Biochemist: The target is a CoA-binding domain-containing protein from unclassified bacteria: MTAQDILRTKKTFAVVGATPDPWKYGYEVLATLIEAGYTVLPINPKYPEIEGIRCYASLADLPQKPEVVISALAPANTERVVEKVQELGIELLWMPPGCWSEEAVKKCEAIGQPFIYDVCPIGTLKMMQRGSEQK

The starting nanobody, numbered sequentially along the chain, is: QVKLQQSGGGLVQPGGSLRLSCAASESIIFIHISGWYRQAPGNQRELVATILILGGTKYADSVKGRFTISRDNAKNTVYLQMNNLEPGDTAVYYCNLKRRSRFGGPEEYWGQGTQVTVSS

Predicted complex (target, then binder):
Amino acid sequence: MTAQDILRTKKTFAVVGATPDPWKYGYEVLATLIEAGYTVLPINPKYPEIEGIRCYASLADLPQKPEVVISALAPANTERVVEKVQELGIELLWMPPGCWSEEAVKKCEAIGQPFIYDVCPIGTLKMMQRGSEQK
Amino acid sequence: QVKLQQSGGGLVQPGGSLRLSCAASESIIFIHISGWYRQAPGNQRELVATILILGGTKYADSVKGRFTISRDNAKNTVYLQMNNLEPGDTAVYYCNLKRRSRFGGPEEYWGQGTQVTVSS
């Protein structure tokens, strides 16, 4: 399943490492996916809200199970997310550029967690939108 | 490269209202920070208002409660509604759009400027 396939077929996302700082990747992923029409649940224990949107302390606290979890965390921190994602039965873990490690990938493989890595969801949306506009 | 076209300025009496528009040539859902700046003769350019993708706003103290920044993603346009205008609001107003660069630094785009004159 490609990044485009995911964005065309999945509706509900969670972003681990969401942040209110507009210059951080976690803000960009959260904000852009919401504005593109997806349901996106932000996760960061440091913040109760991000610009009026309820932010959750952990994946276990979410009011619904997302189809996809995007880790906007540094590589070492993403490694700790892998087991939680599998434990909660989440279909897909998405680890964008700068947010994955070989250890995180090996851990996904070892426990059978479906994943995609090293592809940016924002860049994928831009490509999808440009293709649509050229019709 | 994003191109910006401003409109909506002019001459108005104190207490009046104007709405500034800034139309972008590309989708603004990828623009992290949208804003308005102003510059009066002899002064430094100053920030008036900003709006983030998710709608978070900030305003200069001198315009709080009188000015409202907004955006319309379907029209790729950022607005500044200016109410209860004062002579001190007289300036050239510039829209500014900022996004992350894939090569590390931020990309900024500026509109051409719109004169707002408030005089009795």
């Amino acid at each position: 399943m490609t990044a485009q396939d995911i964005l065309r077929t999945k509706k509900t996302f969670a972003v681990v490492g969401a942040t209110p700082d507009p210059w951080k990747y976690g803000y960009e992923v959260l904000a852009t996916l919401i504005e593109a029409g997806y349901t996106v649940l932000p996760i960061n224990p440091k913040y109760p809200e991000i610009e009026g949107i309820r932010c959750y302390a952990s994946l276990a606290d979410l009011p619904q199970k997302p189809e996809v979890v995007i880790s906007a965390l540094a590589p070492a921190n993403t490694e700790r997310v892998v087991e939680k994602v599998q434990e909660l039965g989440i279909e897909l873990l998405w680890m964008p550029p700068g947010c994955w490690s070989e250890e995180a990938v090996k851990k996904c493989e070892a426990i059978g967690q479906p994943f995609i890595y090293d592809v940016c969801p924002i860049g994928t949306l831009k490509m999808m939108q440009r293709g649509s506009e050229q019709k | 490269q994003v191109k910006l076209q401003q409109s909506g300025g002019g001459l108005v009496q104190p207490g009046g209202s104007l709405r500034l528009s800034c139309a972008a040539s590309e989708s603004i859902i990828f623009i992290h920070i949208s804003g308005w700046y102003r510059q009066a003769p002899g002064n430094q350019r100053e920030l008036v208002a900003t709006i983030l993708i998710l709608g978070g706003t900030k305003y200069a103290d001198s315009v709080k409660g009188r000015f409202t920044i907004s955006r319309d993603n379907a029209k790729n346009t950022v607005y500044l509604q200016m109410n209860n205008l004062e002579p001190g609001d007289t300036a050239v107003y510039y829209c500014n759009l900022k996004r992350r660069s894939r090569f590390g630094g931020p990309e900024e785009y500026w509109g051409q400027g719109t004169q707002v004159t408030v005089s009795s």

Structural biologist: Every structure and binding effect we discuss is computed, and none is measured.

Biochemist: What do the binder replacements I29H and I53G do to binding?

Structural biologist: Decline, predicted to be large. In the parent sequence, CDR1 Ile29 rests against target Glu35 and Ala36, while CDR2 Ile53 contacts target Ala31 and Glu35 and hydrogen-bonds through its backbone to Tyr27. The variant has no reliable pose. Glycine probably leaves that helical surface uncovered, but either replacement could be responsible.

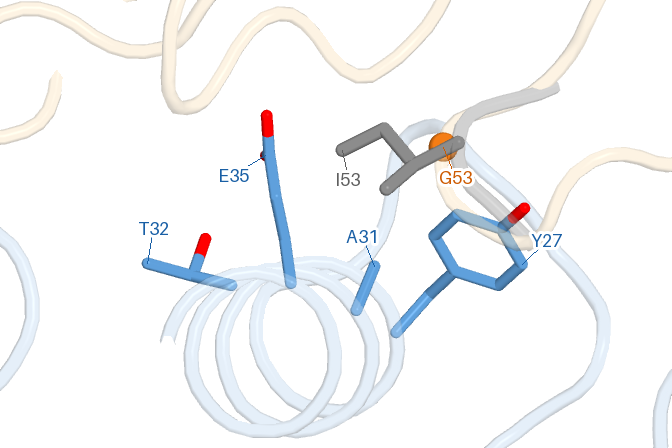
I53G beside target Tyr27, Ala31, Thr32 and Glu35, with the old side chain gray, the new orange and target residues blue. In every panel, a dashed line is a polar contact in that particular model; some don't hold up in repeat predictions, and the text doesn't count them.

Biochemist: How do F30D and I33D, both in CDR1, alter recognition?

Structural biologist: Predicted recognition worsens sharply, with no dependable placement. Binder Phe30 normally lies among target Thr32, Ile122, Leu125, Lys126 and Gln129, and binder Ile33 against target Trp23. Carboxylates are costly to strip of water, so they probably suit these largely nonpolar contacts poorly.

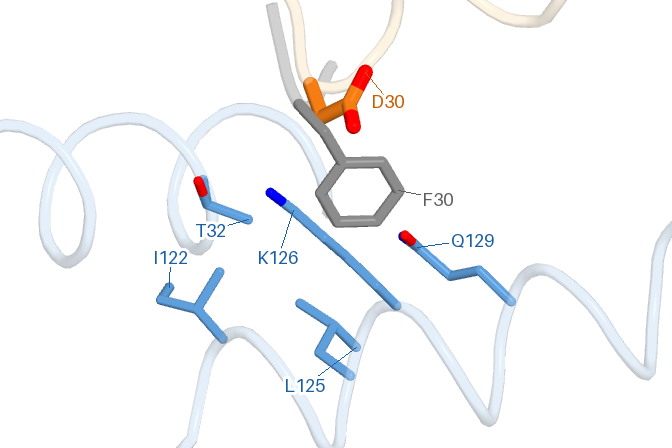
F30D with target Thr32, Ile122, Leu125, Lys126 and Gln129.

Biochemist: Does the I53W and G55F variant bind more tightly than the parent sequence?

Structural biologist: No, far less tightly in the prediction, and its pose is uncertain. Binder Ile53 sits against the target helix at Ala31, and Gly55 only grazes target Glu51. Two added aromatic side chains may overcrowd CDR2.

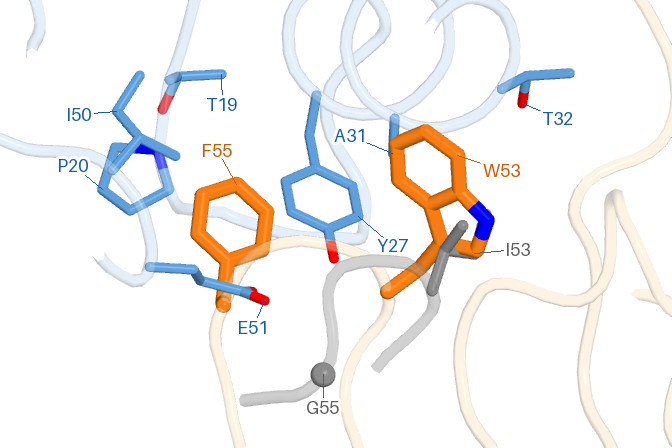
I53W and G55F laid onto the earlier design's pose, with target Tyr27, Ala31, Thr32, Ile50 and Glu51.

Biochemist: Evaluate L52F with I53Q.

Structural biologist: The pair probably underperforms the parent sequence. Binder Phe52 keeps leucine's contact with target Pro22 but loses Glu51. Binder Gln53 retains the backbone bond to target Tyr27, leans on that residue and hydrogen-bonds to Thr32, but leaves Glu35. Binder Arg100 also stops packing against target Trp23. The new bond apparently cannot offset these losses.

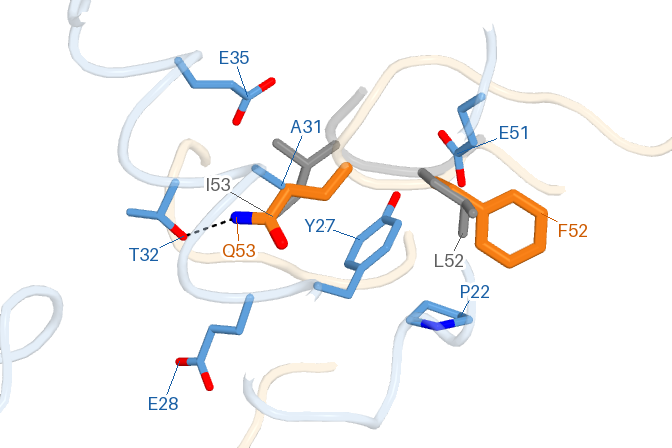
I53Q and L52F with target Pro22, Tyr27, Ala31, Thr32, Glu35 and Glu51.

Biochemist: What is the consequence of F30W alone?

Structural biologist: A steep predicted decline, leaving no credible pose. Tryptophan is still aromatic, so I infer that the site phenylalanine fills, between target Thr32, Ile122 and Leu125, cannot accommodate the larger double ring.

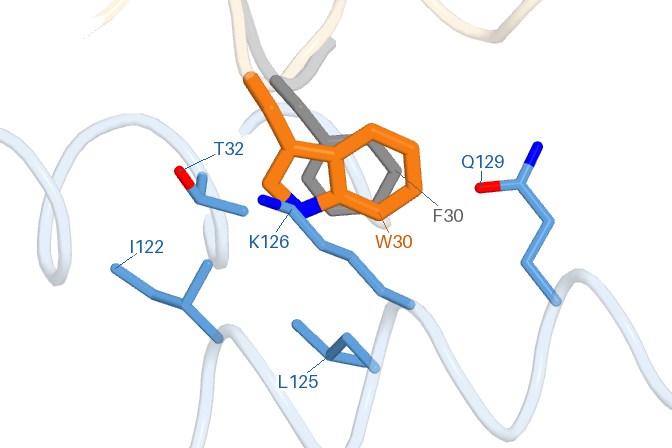
F30W with target Thr32, Ile122, Leu125, Lys126 and Gln129.

Biochemist: How do F30Y and R100E affect recognition?

Structural biologist: Modelled recognition becomes much worse, and the binder cannot be placed with confidence. Tyrosine adds a hydroxyl at the Phe30 site. In CDR3, Arg100 normally forms a salt bridge with target Glu28 and hydrogen-bonds to the backbone of Trp23. Glutamate would confront Glu28 with a like charge, a plausible contributor.

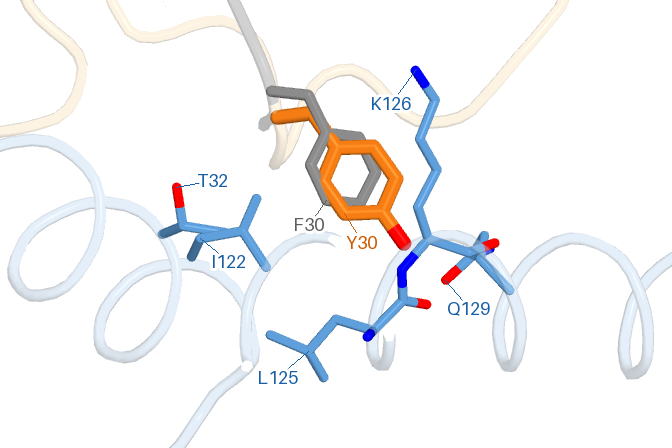
F30Y with target Thr32, Ile122, Leu125, Lys126 and Gln129.

Biochemist: Does I33V bind more tightly?

Structural biologist: No, about as tightly, by prediction. Valine preserves the contact with target Trp23, so isoleucine's extra carbon seems dispensable. Binder Glu26 gains a salt bridge with target Arg130, and binder Ile29 a backbone hydrogen bond to target Thr32, without evident benefit. The parent sequence stays.

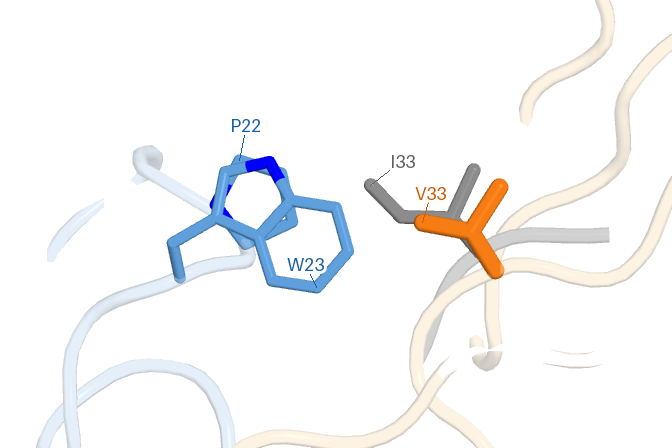
I33V with target Pro22 and Trp23.

Biochemist: How does H32Q compare?

Structural biologist: It probably outperforms the parent sequence by a wide margin, and replaces it. In CDR1, His32 lies against target Glu28, whereas Gln32 settles against Pro22 and Trp23. Flexible glutamine may fit that loop better than a rigid ring does. Binder Ile29 gains its backbone bond to target Thr32 too, but that also appears with I33V, so it is unlikely to explain the gain alone.

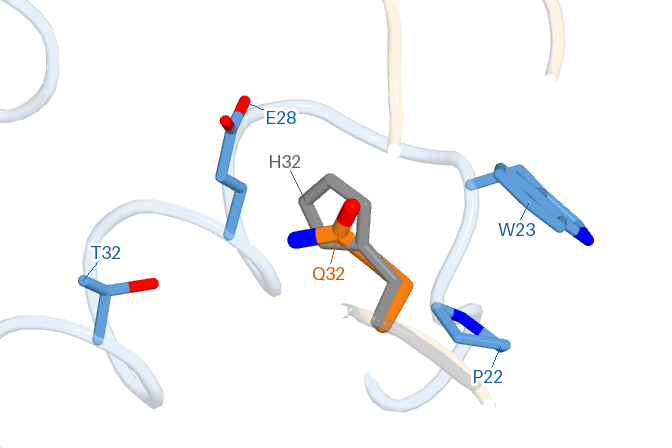
H32Q with target Pro22, Trp23, Glu28 and Thr32.

Biochemist: A verdict on L52T with P106I?

Structural biologist: Improvement, as predicted, and both carry forward. Binder Thr52 keeps the contacts with target Pro22 and Glu51 and adds hydrogen bonds to Tyr27 and Glu51, although binder Gly56 loses its backbone bond to Glu51. In CDR3, Ile106 meets target Trp23 as proline does. Threonine's hydroxyl seems well suited to its polar neighbours, but the credit cannot be divided.

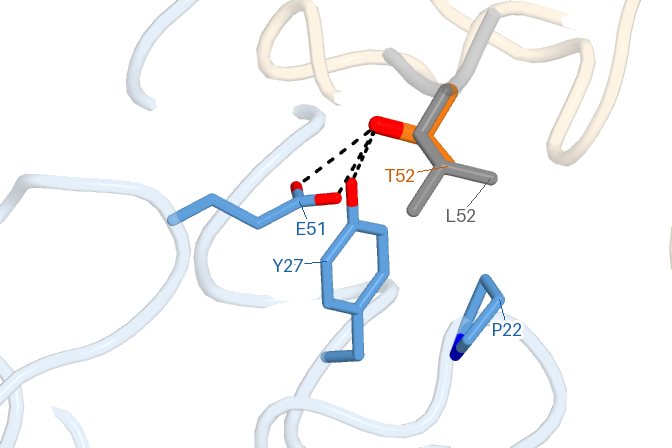
L52T with target Pro22, Tyr27 and Glu51.

Biochemist: What does I33F do to recognition?

Structural biologist: Predicted recognition worsens. Isoleucine and phenylalanine both touch target Pro22 and Trp23 here, so the contacts don't explain it. Since valine is tolerated, the ring may be too bulky.

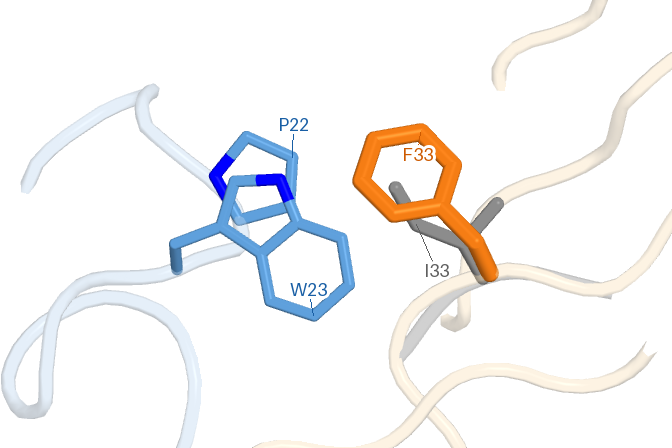
I33F with target Pro22 and Trp23.

Biochemist: Is binding tighter with S27P and T52V?

Structural biologist: No, it is expected to be weaker. In CDR1, Ser27 hydrogen-bonds to target Gln129, which proline merely brushes. Binder Val52 resembles threonine in shape but retains only target Pro22, losing the bonds to Tyr27 and Glu51. Each replacement removes a hydroxyl, and either loss could matter.

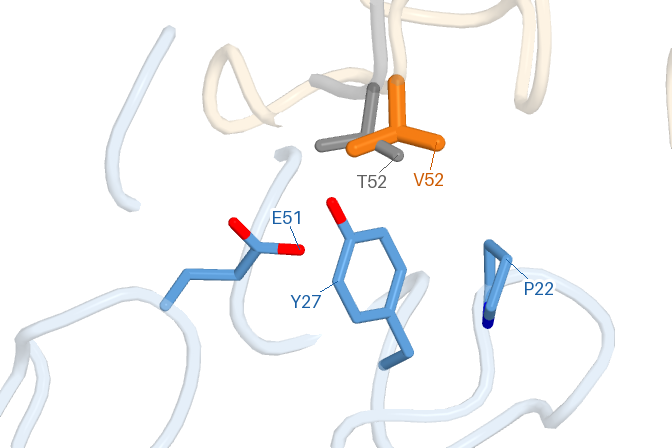
T52V with target Pro22, Tyr27 and Glu51.

Biochemist: Evaluate I29F together with K98F.

Structural biologist: They probably fall far below the parent sequence. Binder Phe29 keeps target Glu35 and Ala36 and reaches Gln129, but loses Thr32, backbone bond included. In CDR3, Phe98 contacts target Trp23 as lysine does. Elsewhere, binder Gln32 moves from target Trp23 to Glu28, binder Leu54 gains target Glu35 but loses its backbone bond to Tyr27, and the salt bridge from binder Glu26 to target Arg130 disappears. The added bulk may shift the whole interface.

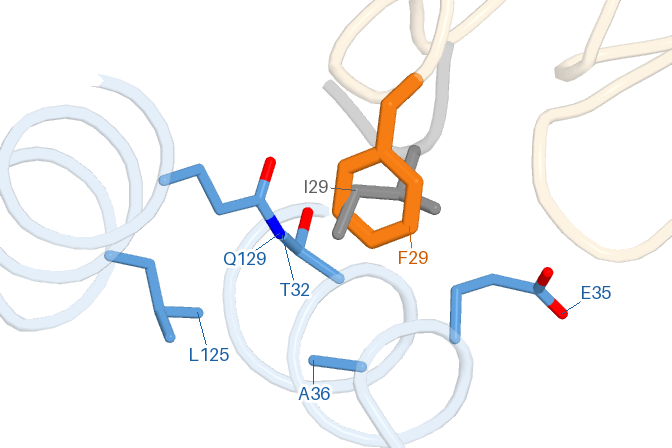
I29F with target Thr32, Glu35, Ala36, Leu125 and Gln129.

Biochemist: Briefly, what follows from F30Y with R100F?

Structural biologist: A predicted decline. Binder Tyr30 keeps most of phenylalanine's packing and hydrogen-bonds to target Gln129. Binder Phe100 still touches target Trp23 and Glu28, but gives up the salt bridge, the hydrogen bond and the Tyr25 contact. Binder Glu26 also loses target Arg130. Tyrosine can apparently fit, so arginine's missing interactions are a plausible cause, though this round doesn't isolate them.

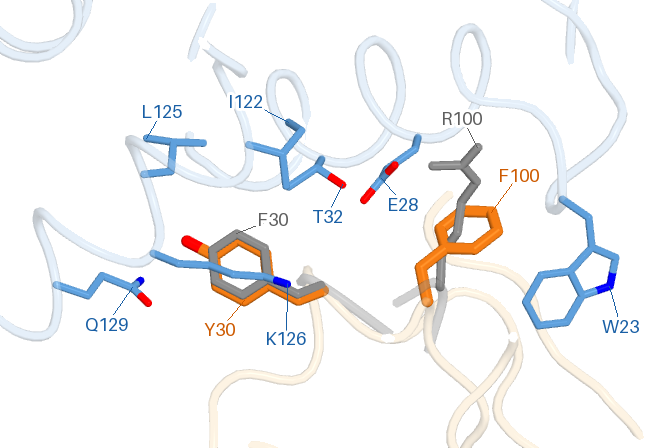
F30Y and R100F with target Trp23, Glu28, Thr32, Ile122, Leu125, Lys126 and Gln129.

Biochemist: How do T52Y and L54R change recognition?

Structural biologist: It deteriorates greatly in the prediction, with no trustworthy pose. Binder Leu54 normally nestles among the target's Tyr27, Ala31, Ile34, Glu51 and Ile53. Arginine would bring charge into that mostly hydrophobic patch, while tyrosine may be too large to reproduce the hydrogen bonds of binder Thr52.

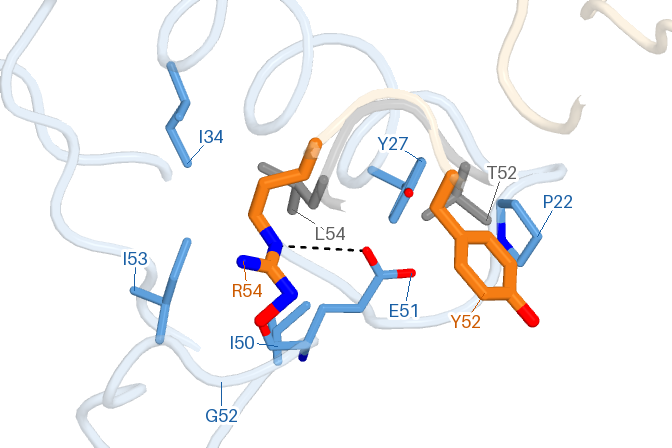
L54R and T52Y with target Pro22, Tyr27, Ile34, Ile50, Glu51 and Ile53.

Biochemist: Do I33V and I53L give tighter binding?

Structural biologist: Yes, tighter in the prediction, and both are kept. Binder Val33 holds target Pro22 and Trp23. Binder Leu53 retains target Ala31 and Glu35, adds Thr32, and trades packing against Tyr27 for a backbone hydrogen bond. Target Pro22 gains binder Gln32 as a partner and loses binder Thr52. Because I33V alone is neutral in an earlier background, leucine's different branching is the likelier cause, though that remains an inference.

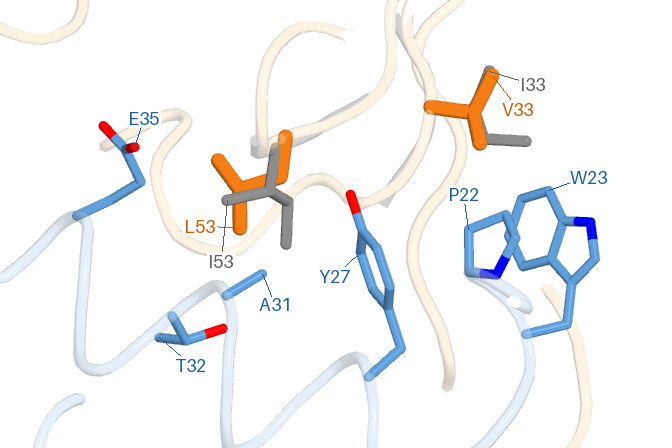
I53L and I33V with target Pro22, Trp23, Tyr27, Ala31, Thr32 and Glu35.

Biochemist: Which design comes out best overall?

Structural biologist: The one carrying H32Q, I33V, L52T, I53L and P106I, predicted to bind far better than the start, with a confidently modelled interface: QVKLQQSGGGLVQPGGSLRLSCAASESIIFIQVSGWYRQAPGNQRELVATITLLGGTKYADSVKGRFTISRDNAKNTVYLQMNNLEPGDTAVYYCNLKRRSRFGGIEEYWGQGTQVTVSS

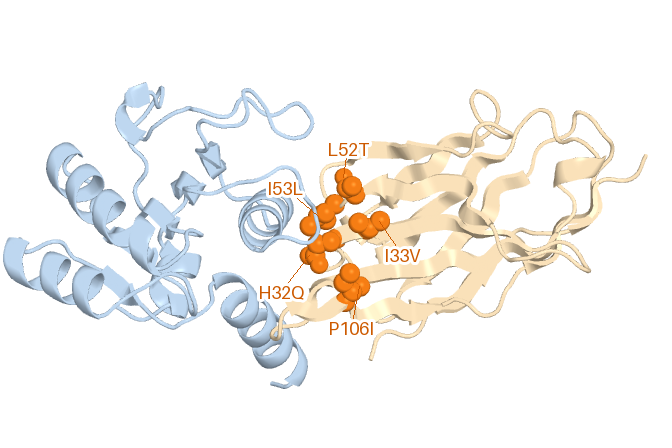
The whole final complex, target pale blue and binder pale orange, with side chains that differ from the start as orange spheres.

Biochemist: What does this target want from a binder?

Structural biologist: The predictions favor closely fitting nonpolar side chains on its helices: binder Phe30 by target Ile122 and Leu125, binder Ile29 by target Ala36, and leucines at binder positions 53 and 54 around target Ala31. Around target Pro22 and Trp23, they favor glutamine at binder position 32, the clearest single gain, and a small aliphatic residue at 33, with Lys98 and Ile106 also against the tryptophan. Polar partners complete the fit: binder Thr52 for target Tyr27 and Glu51, and binder Arg100 for target Glu28.

They disfavor tryptophan at binder position 30 and phenylalanine at 33. From paired replacements, and so less certainly, they also argue against charge at 30, 33 or 54, aromatic bulk at 29, 52, 53, 55 or 98, glycine or glutamine at 53, and removing the hydroxyls at 27 and 52 or the positive charge at 100.